Fitting a nanobody to a Halomonas DUF995 domain-containing protein

A surface that mixes oily and charged groups asks two things of a binder: cover the nonpolar parts closely, and leave no charge cut off from water without a partner. The site considered here, on a DUF995 domain-containing protein from Halomonas, poses that problem. Its strands and loops present tyrosines, a phenylalanine, a tryptophan and a methionine alongside several aspartates and glutamates.

The target sequence is: MRVQVSSITGICLAAALSTLSASTFADTDTNDERLSGEEIRELVWGNQVQGEMAGGEAYSEVYLPDGEIVGDGYSGEATIVDDTMCFDYGGEEIDCYGVRRNSEGDIEWIKDDEVAGFGTISDAP

The starting nanobody is: QLQLVESGGGLVQAGGSMRLSCAASRNIVNYIMGWHRQAPGKQRELVAKIDGSSTDYADSVKGRFTISRDNTKNTVYLQMNSLKVEDTAVYYCAAWVPRSLYEYWGQGTQVTVSS

The predicted pose of the binder on its target:
Amino acid sequence: MRVQVSSITGICLAAALSTLSASTFADTDTNDERLSGEEIRELVWGNQVQGEMAGGEAYSEVYLPDGEIVGDGYSGEATIVDDTMCFDYGGEEIDCYGVRRNSEGDIEWIKDDEVAGFGTISDAP
Amino acid sequence: QLQLVESGGGLVQAGGSMRLSCAASRNIVNYIMGWHRQAPGKQRELVAKIDGSSTDYADSVKGRFTISRDNTKNTVYLQMNSLKVEDTAVYYCAAWVPRSLYEYWGQGTQVTVSS
């Protein structure tokens, strides 16, 4: 007696559709891996980053080994707090960002689980 | 809290010049300073900004307006030359630090350009 596997033999098709889950997991996880505080320090300190914040504000900053930020006509202090990089330019607010690298090796600045900016890293001049 | 106070607005004939001032209550050396304007029934638009030694201008004012700052007086200026009726607006001083999305604003000063 053959069970009509027409809807249940969709199991073979459903099994093929189920493999979909594994690829979905890989895709969703590639952009979630943020750097640790130690990795941020190793990547950014002693180097230059040039980029643009999500609001369109361009920047070019050198991060000295002691944590000083050197910009064009301004300065600041960079610190690591947990797994974030915090920026203090002497204003009333200190902004902290998570850091992620995209597939091209560029930096993404993350705030509130959103990309807040990006940058290209290079050796300090 | 950083406070910004604009002055120097008023009535001017087309083709004339005017200088706006923005006095800040704190040292502005690390702030990006900007001038925005809002004409009646229009959205507020960035007119000029100064970030360290770098300046940037809206296309509509390039060559006519100049932003500058005097950090010893905690003051930012907007020199407006060759004024047009289209420049009529309330002008606002704004300040922010790099990477910050938070902006400090003045109360605005009216500029009216008459034909």

All structures and binding outcomes described here come from computation, not from measurement. Residues are numbered sequentially along each chain, without an antibody numbering scheme. Each round applies one or more swaps to the template, the best design so far, which is replaced only when a variant is predicted to bind more tightly.

Round 1. Y31S in CDR1 and Y104E in CDR3 together give a variant that is predicted to bind more weakly than the starting template. Both tyrosines lie at the edge of the interface, Tyr31 brushing the target's Gly91 and Glu92, and Tyr104 its Glu92 and Glu93. The variant cannot be placed reliably, so its contacts are unknown. A new glutamate beside the target's glutamates could be repelled, but the effects of the two swaps cannot be separated. Neither is kept.

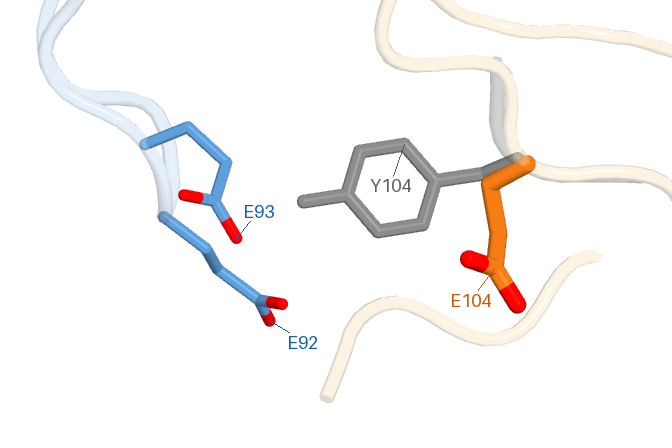
Y104E overlaid on the template's pose near target Glu92 and Glu93, with the old side chain in gray, the new one in orange and target residues in blue. Throughout, dashed lines are the polar contacts of just the one model drawn; the discussion ignores those that don't recur across predictions.

Round 2. With P98G in CDR3, the nanobody is predicted to bind more weakly. Pro98 rests against the rings of the target's Tyr74 and Tyr89, while the glycine variant yields no dependable model of the complex. Glycine removes nonpolar surface and frees the backbone, which this particular template may be unable to compensate for. The template is unchanged.

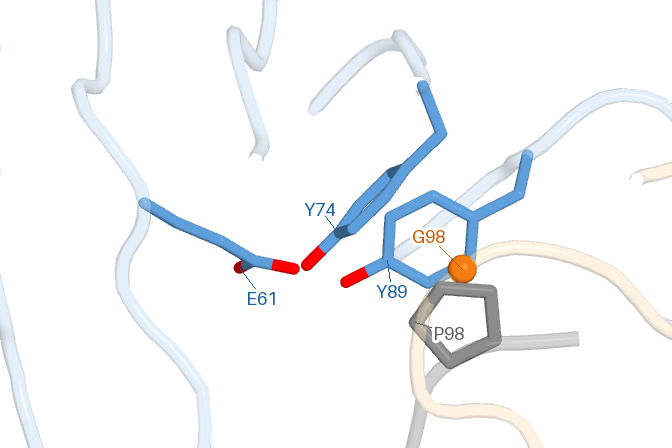
P98G with target Glu61, Tyr74 and Tyr89.

Round 3. Y31W enlarges an aromatic side chain in CDR1, and the result is predicted to bind more weakly. Tyr31 only grazes the target's Gly91 and Glu92, and no trustworthy pose emerges for the tryptophan. So light a contact does not explain the loss, although the larger ring may be hard to accommodate. Tyr31 stays.

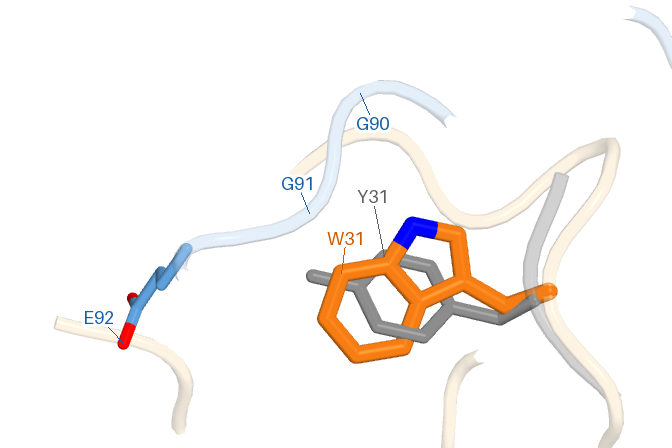
Y31W overlaid on the template's pose beside target Gly90, Gly91 and Glu92.

Round 4. The CDR1 pair R26Y and V29L is predicted to weaken binding. In the template, Arg26 forms a salt bridge with target Glu92, and Val29 lightly touches target Gly73 and Tyr74. The variant's position on the target is uncertain. Tyrosine cannot supply arginine's positive charge, making the salt bridge a plausible casualty, but the leucine may contribute too. Both swaps are dropped.

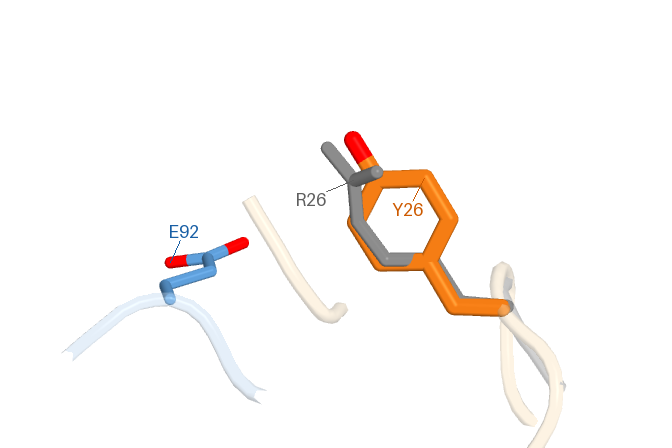
R26Y overlaid on the template's pose next to target Glu92.

Round 5. A variant carrying only Y104W, at the end of CDR3, is predicted to bind more weakly. Tyr104 has just a glancing contact with the target's Glu92 and Glu93, and the new complex is too uncertain to interpret. The contacts leave the cause open, and the tyrosine is retained.

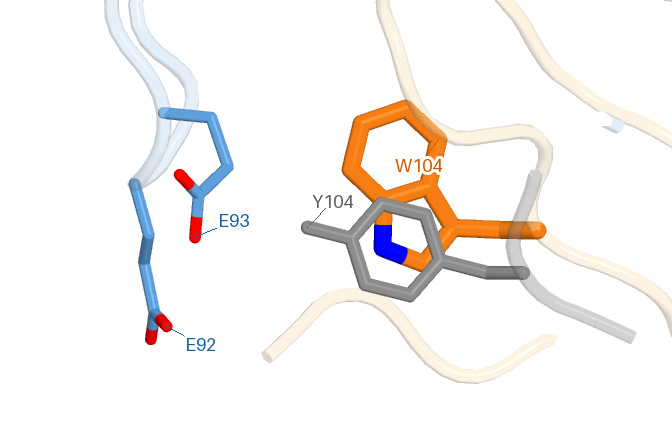
Y104W beside target Glu92 and Glu93.

Round 6. N30D turns a CDR1 amide into an acid, and the nanobody is predicted to bind more weakly. Asn30 lies against target Tyr74 and hydrogen-bonds to the backbone of target Ser75 and Tyr89. No reliable pose is available for the variant. Aspartate has nearly the same shape, but its charged side chain cannot donate a hydrogen bond and faces an already acidic surface. Either difference could account for the result, and Asn30 remains.

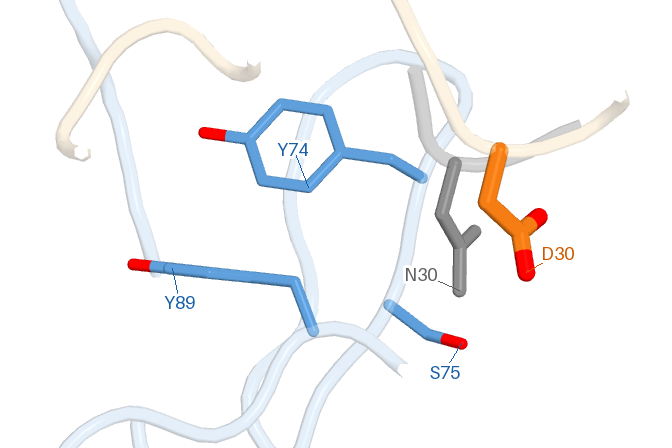
N30D with target Tyr74, Ser75 and Tyr89.

Round 7. Combining Y31N in CDR1 with W96Y in CDR3 gives weaker predicted binding. The template's Tyr31 skims target Gly91 and Glu92, and its Trp96 skims target Glu57. The variant has no well-defined placement, and these marginal contacts offer little explanation. The large rings might help support the nanobody's own loops. Neither swap goes forward.

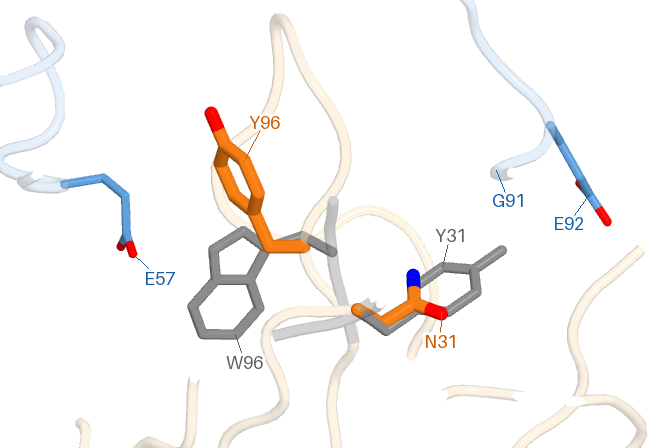
W96Y and Y31N overlaid on the template's pose, with target Glu57, Gly91 and Glu92.

Round 8. With P98K in CDR3, the variant is predicted to bind about as tightly as the template. Lys98 preserves proline's contacts with target Tyr74 and Tyr89, reaches target Tyr59 and hydrogen-bonds to the backbone of target Ala58. Its methylene chain apparently substitutes for the proline ring, while the cost of ordering a flexible side chain may cancel the added interactions. With no clear gain, the template keeps Pro98.

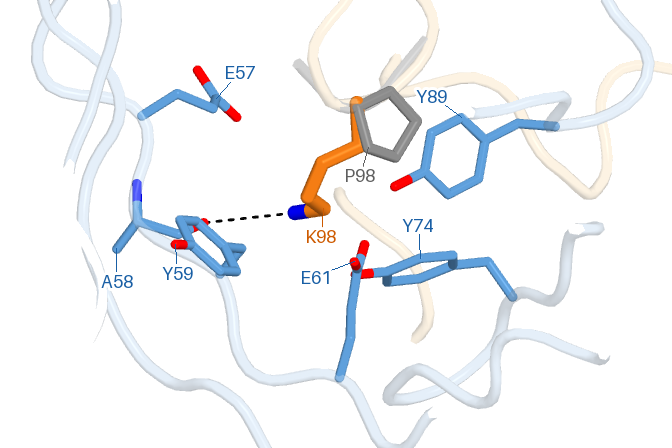
P98K among target Ala58, Tyr59, Tyr74 and Tyr89.

Round 9. S54A in CDR2 and R99E in CDR3 produce a design that is predicted to bind more weakly. Ser54 scarcely reaches target Asp72, but Arg99 is deeply engaged. It nestles among the target's Met53, Tyr59, Phe87, Tyr89, Tyr97 and Trp109, forms a salt bridge with Glu61, and hydrogen-bonds to Tyr63 and Tyr89, with a backbone hydrogen bond to Tyr97. The variant gives no credible complex. Reversing the charge next to target Glu61 is the likelier cause, though it is not tested alone. Both swaps are discarded.

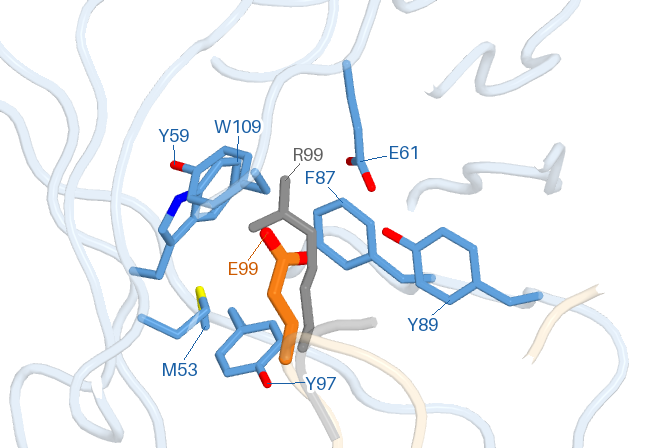
R99E overlaid on the template's pose among target Met53, Tyr59, Glu61, Phe87, Tyr89, Tyr97 and Trp109.

Round 10. R99P, at the same CDR3 position, is predicted to make the nanobody bind more weakly. Where the variant would sit is unclear, but proline has neither the length to fill the aromatic pocket that Arg99 occupies nor a charge to pair with target Glu61. It also restricts the backbone, which could distort the loop. The template stays as it is.

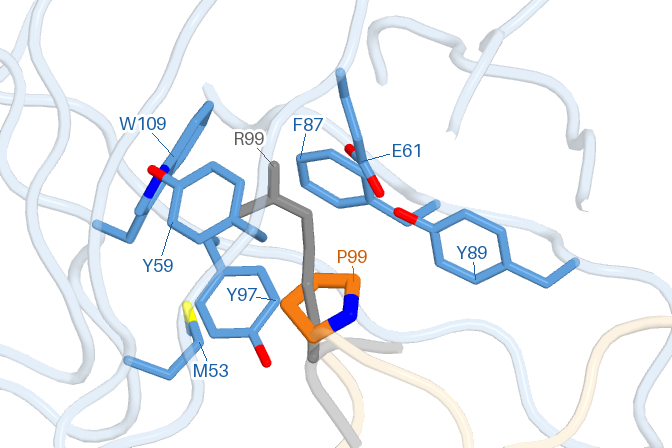
R99P with target Met53, Tyr59, Glu61, Phe87, Tyr89, Tyr97 and Trp109.

Round 11. When N30Q in CDR1 accompanies S100Y in CDR3, predicted binding weakens. The template's Asn30 bonds to the target backbone at Ser75 and Tyr89, while its Ser100 just meets target Asp95. No firm pose shows what the replacements do. Glutamine retains the amide but holds it farther out, perhaps spoiling the hydrogen-bond geometry, and tyrosine may be too bulky for serine's place. Either could be responsible, and neither is retained.

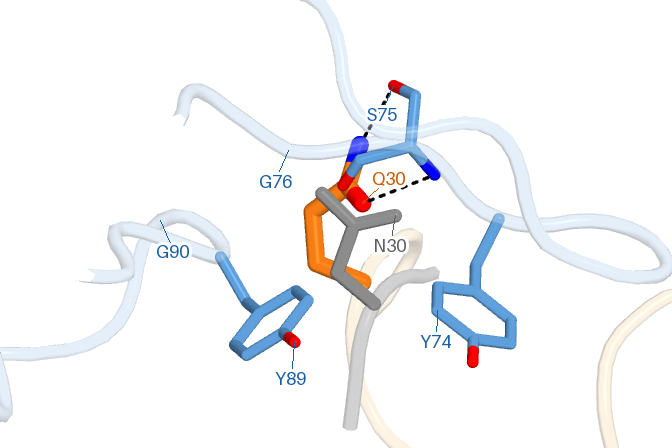
N30Q near target Tyr74, Ser75 and Tyr89.

Round 12. V29T in CDR1, together with V97L and E103Y in CDR3, gives a variant that is predicted to bind far more tightly. Val97 lies against target Tyr89, and the longer Leu97 keeps that contact while extending to target Gly91 and Glu93. Thr29 gives up valine's faint contact with target Gly73 and Tyr74. Tyr103 grazes target Glu57, whereas Glu103 has no consistent partner. Elsewhere, the nanobody's Asn30 now meets target Gly90, and its Tyr31 settles against target Gly91 and hydrogen-bonds to the backbone of Glu92. In exchange, the hydrogen bonds from Gln1 to target Glu92 and from Asn30 to target Ser75 disappear, as does the packing of Ile32 against target Glu57. Leucine's reach and the removal of a negative charge are both plausible benefits, but no single swap can take the credit. All three enter the new template.

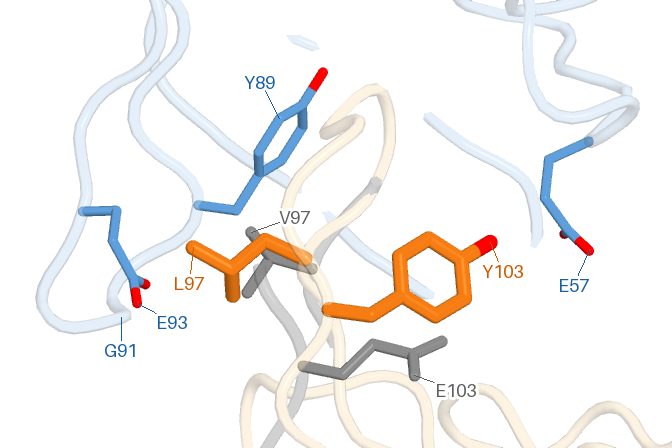
V97L and E103Y with target Glu57, Tyr89, Gly91 and Glu93.

Round 13. Adding D51S in CDR2 and P98G in CDR3 yields a design that is predicted to bind more tightly. Asp51 sits at the fringe of target Asp72 and Tyr74, whereas Ser51 hydrogen-bonds to the backbone of Asp72. Gly98 trades proline's packing for light contact with target Glu61, Tyr74 and Tyr89. The nanobody's Asn30 and Ile32 now lean on target Tyr74, and Asn30 recovers its bond to the Ser75 backbone, while Arg26, Asn30 and Tyr31 lose packing against target Glu92, Gly90 and Gly91, respectively. Since P98G alone is unfavorable in round 2, replacing an acid near another acid may drive the gain. The template has changed since then, however, so glycine's role is unresolved. Both swaps are carried forward.

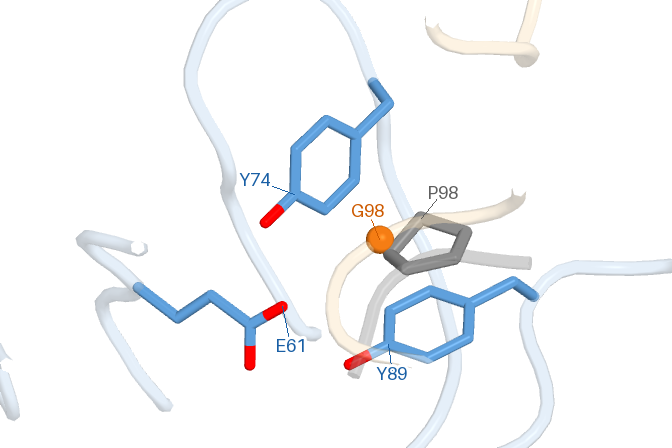
P98G beside target Glu61, Tyr74 and Tyr89.

Round 14. The CDR3 variant R99S is predicted to bind more weakly. In the current template, Arg99 fits against the target's Met53, Tyr59, Glu61, Phe87, Tyr89 and Trp109. Ser99 still touches Met53 and Tyr59 and forms hydrogen bonds with Tyr89, but loses the packing against Glu61, Phe87 and Trp109. Those bonds apparently cannot make up for a partly emptied pocket and a missing positive charge. The swap is set aside.

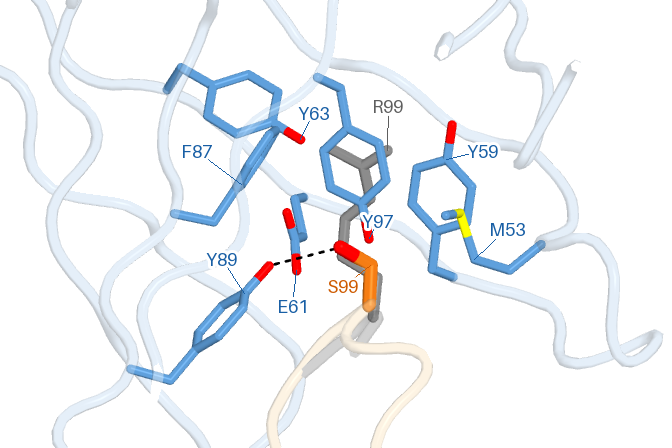
R99S among target Met53, Tyr59, Glu61, Phe87 and Tyr89.

Round 15. S51H places a ring in CDR2, and the nanobody is predicted to bind far more weakly. Serine's hydrogen bond to the backbone of target Asp72 is gone. His51 lies against target Tyr74 instead, and the nanobody's Ile32 loses its own contact with that ring. Arg99 gains a salt bridge to target Glu61 and a hydrogen bond to target Tyr89, but these do not rescue the design. Histidine probably crowds a spot better suited to a small side chain, and Ser51 stays.

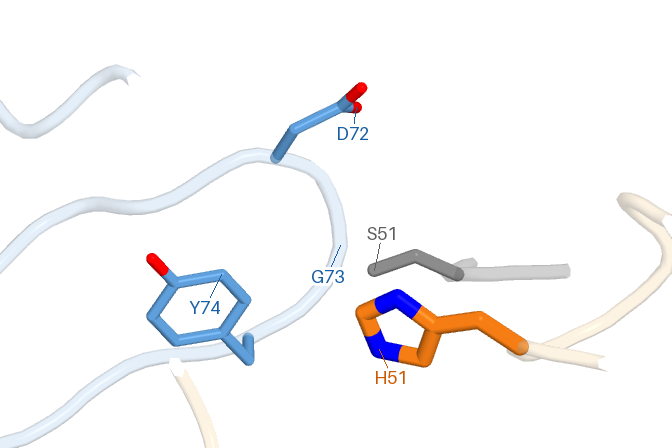
S51H with target Asp72, Gly73 and Tyr74.

Round 16. S51A in CDR2, with S100T and L101R in CDR3, leads to weaker predicted binding. Ala51 touches target Gly73 but lacks the hydroxyl that bonds to the Asp72 backbone. Thr100 rests on target Tyr89 in place of serine's hydrogen bond to target Asp95. Arg101 only skirts target Met53, Ala54 and Gly55, whereas Leu101 sits snugly on Met53. A backbone hydrogen bond appears between Gly52 and target Gly73, as does a salt bridge between Arg99 and target Glu61. The lost hydrogen bonds and nonpolar contact seem to outweigh these gains, though the blame cannot be apportioned. None of the swaps is kept.

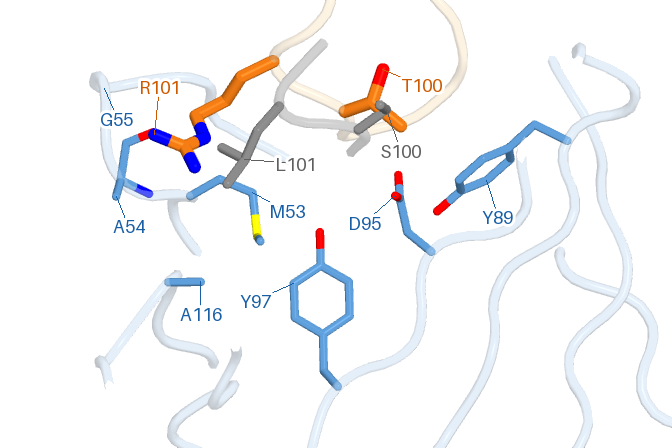
L101R and S100T with target Met53, Ala54, Gly55, Tyr89 and Asp95.

Round 17. With L97M in CDR3, the design is predicted to bind more weakly. Leu97 contacts target Tyr89 in this template, and Met97 contacts target Tyr89, Gly90 and Gly91, so the contacts alone do not explain the decline. Methionine's more flexible chain may cost more to hold still. Leucine is retained.

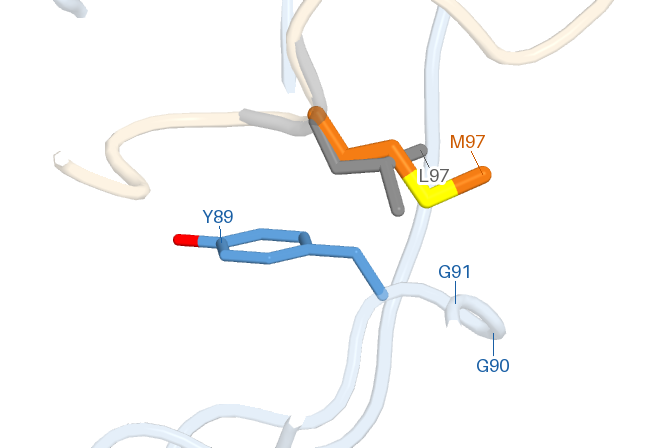
L97M next to target Tyr89, Gly90 and Gly91.

Round 18. R99K exchanges one positive CDR3 side chain for another, and the variant is predicted to bind more tightly. Like arginine, Lys99 fits against the target's Met53, Tyr59, Glu61, Phe87 and Trp109. Packing against target Tyr89 gives way to a backbone hydrogen bond with it, and the nanobody's Leu101 gains contact with target Ala54. Lysine preserves a long chain and a positive charge, and its smaller tip may let the loop settle more comfortably. The swap joins the template.

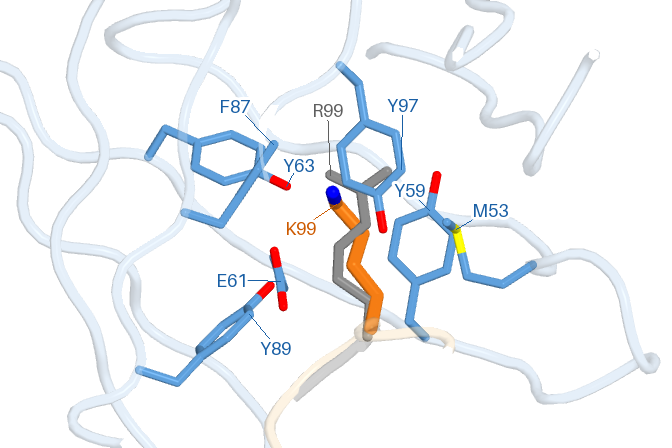
R99K among target Met53, Tyr59, Glu61, Phe87 and Tyr89.

The best design overall carries V29T, D51S, V97L, P98G, R99K and E103Y. It is predicted to bind far more tightly than the starting nanobody, and its interface is modelled with confidence.

Its sequence is: QLQLVESGGGLVQAGGSMRLSCAASRNITNYIMGWHRQAPGKQRELVAKISGSSTDYADSVKGRFTISRDNTKNTVYLQMNSLKVEDTAVYYCAAWLGKSLYYYWGQGTQVTVSS

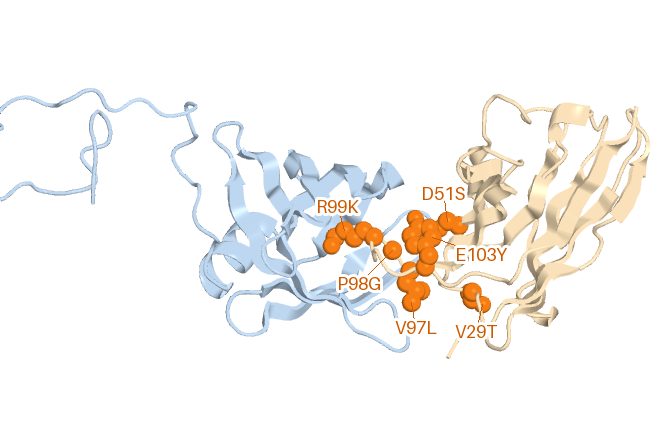
The whole final complex, with the target in pale blue, the nanobody in pale orange and the side chains that differ from the start as orange spheres.

Against this target, the predictions favor an interface built around a long, positively charged side chain at nanobody position 99, lodged among the target's Met53, Tyr59, Phe87 and Trp109 and next to Glu61. Lysine fares best there, followed by arginine, while serine and proline are unfavorable. Around it, the favored CDR3 places Trp96 on target Glu57, Leu97 on target Tyr89, Ser100 in a hydrogen bond with target Asp95, and Leu101 on target Met53, Ala54 and Ala116. Leucine is preferred to methionine at 97, whereas the evidence for 96, 100 and 101 comes only from combined swaps. Position 98 can hold proline, lysine or glycine, with glycine depending on the rest of the design.

In the other loops, the predictions favor small, neutral, polar side chains that bond to the target's backbone: Asn30 to Ser75 and Tyr89, and Ser51 to Asp72. The nanobody's Ile32 helps cover target Tyr74, while its Arg26 and Lys49 pair with target Glu92 and Glu57. The predictions argue against acidic side chains facing this acidic site, against a bulky histidine at nanobody position 51, and against enlarging the peripheral tyrosines at 31 and 104 to tryptophan.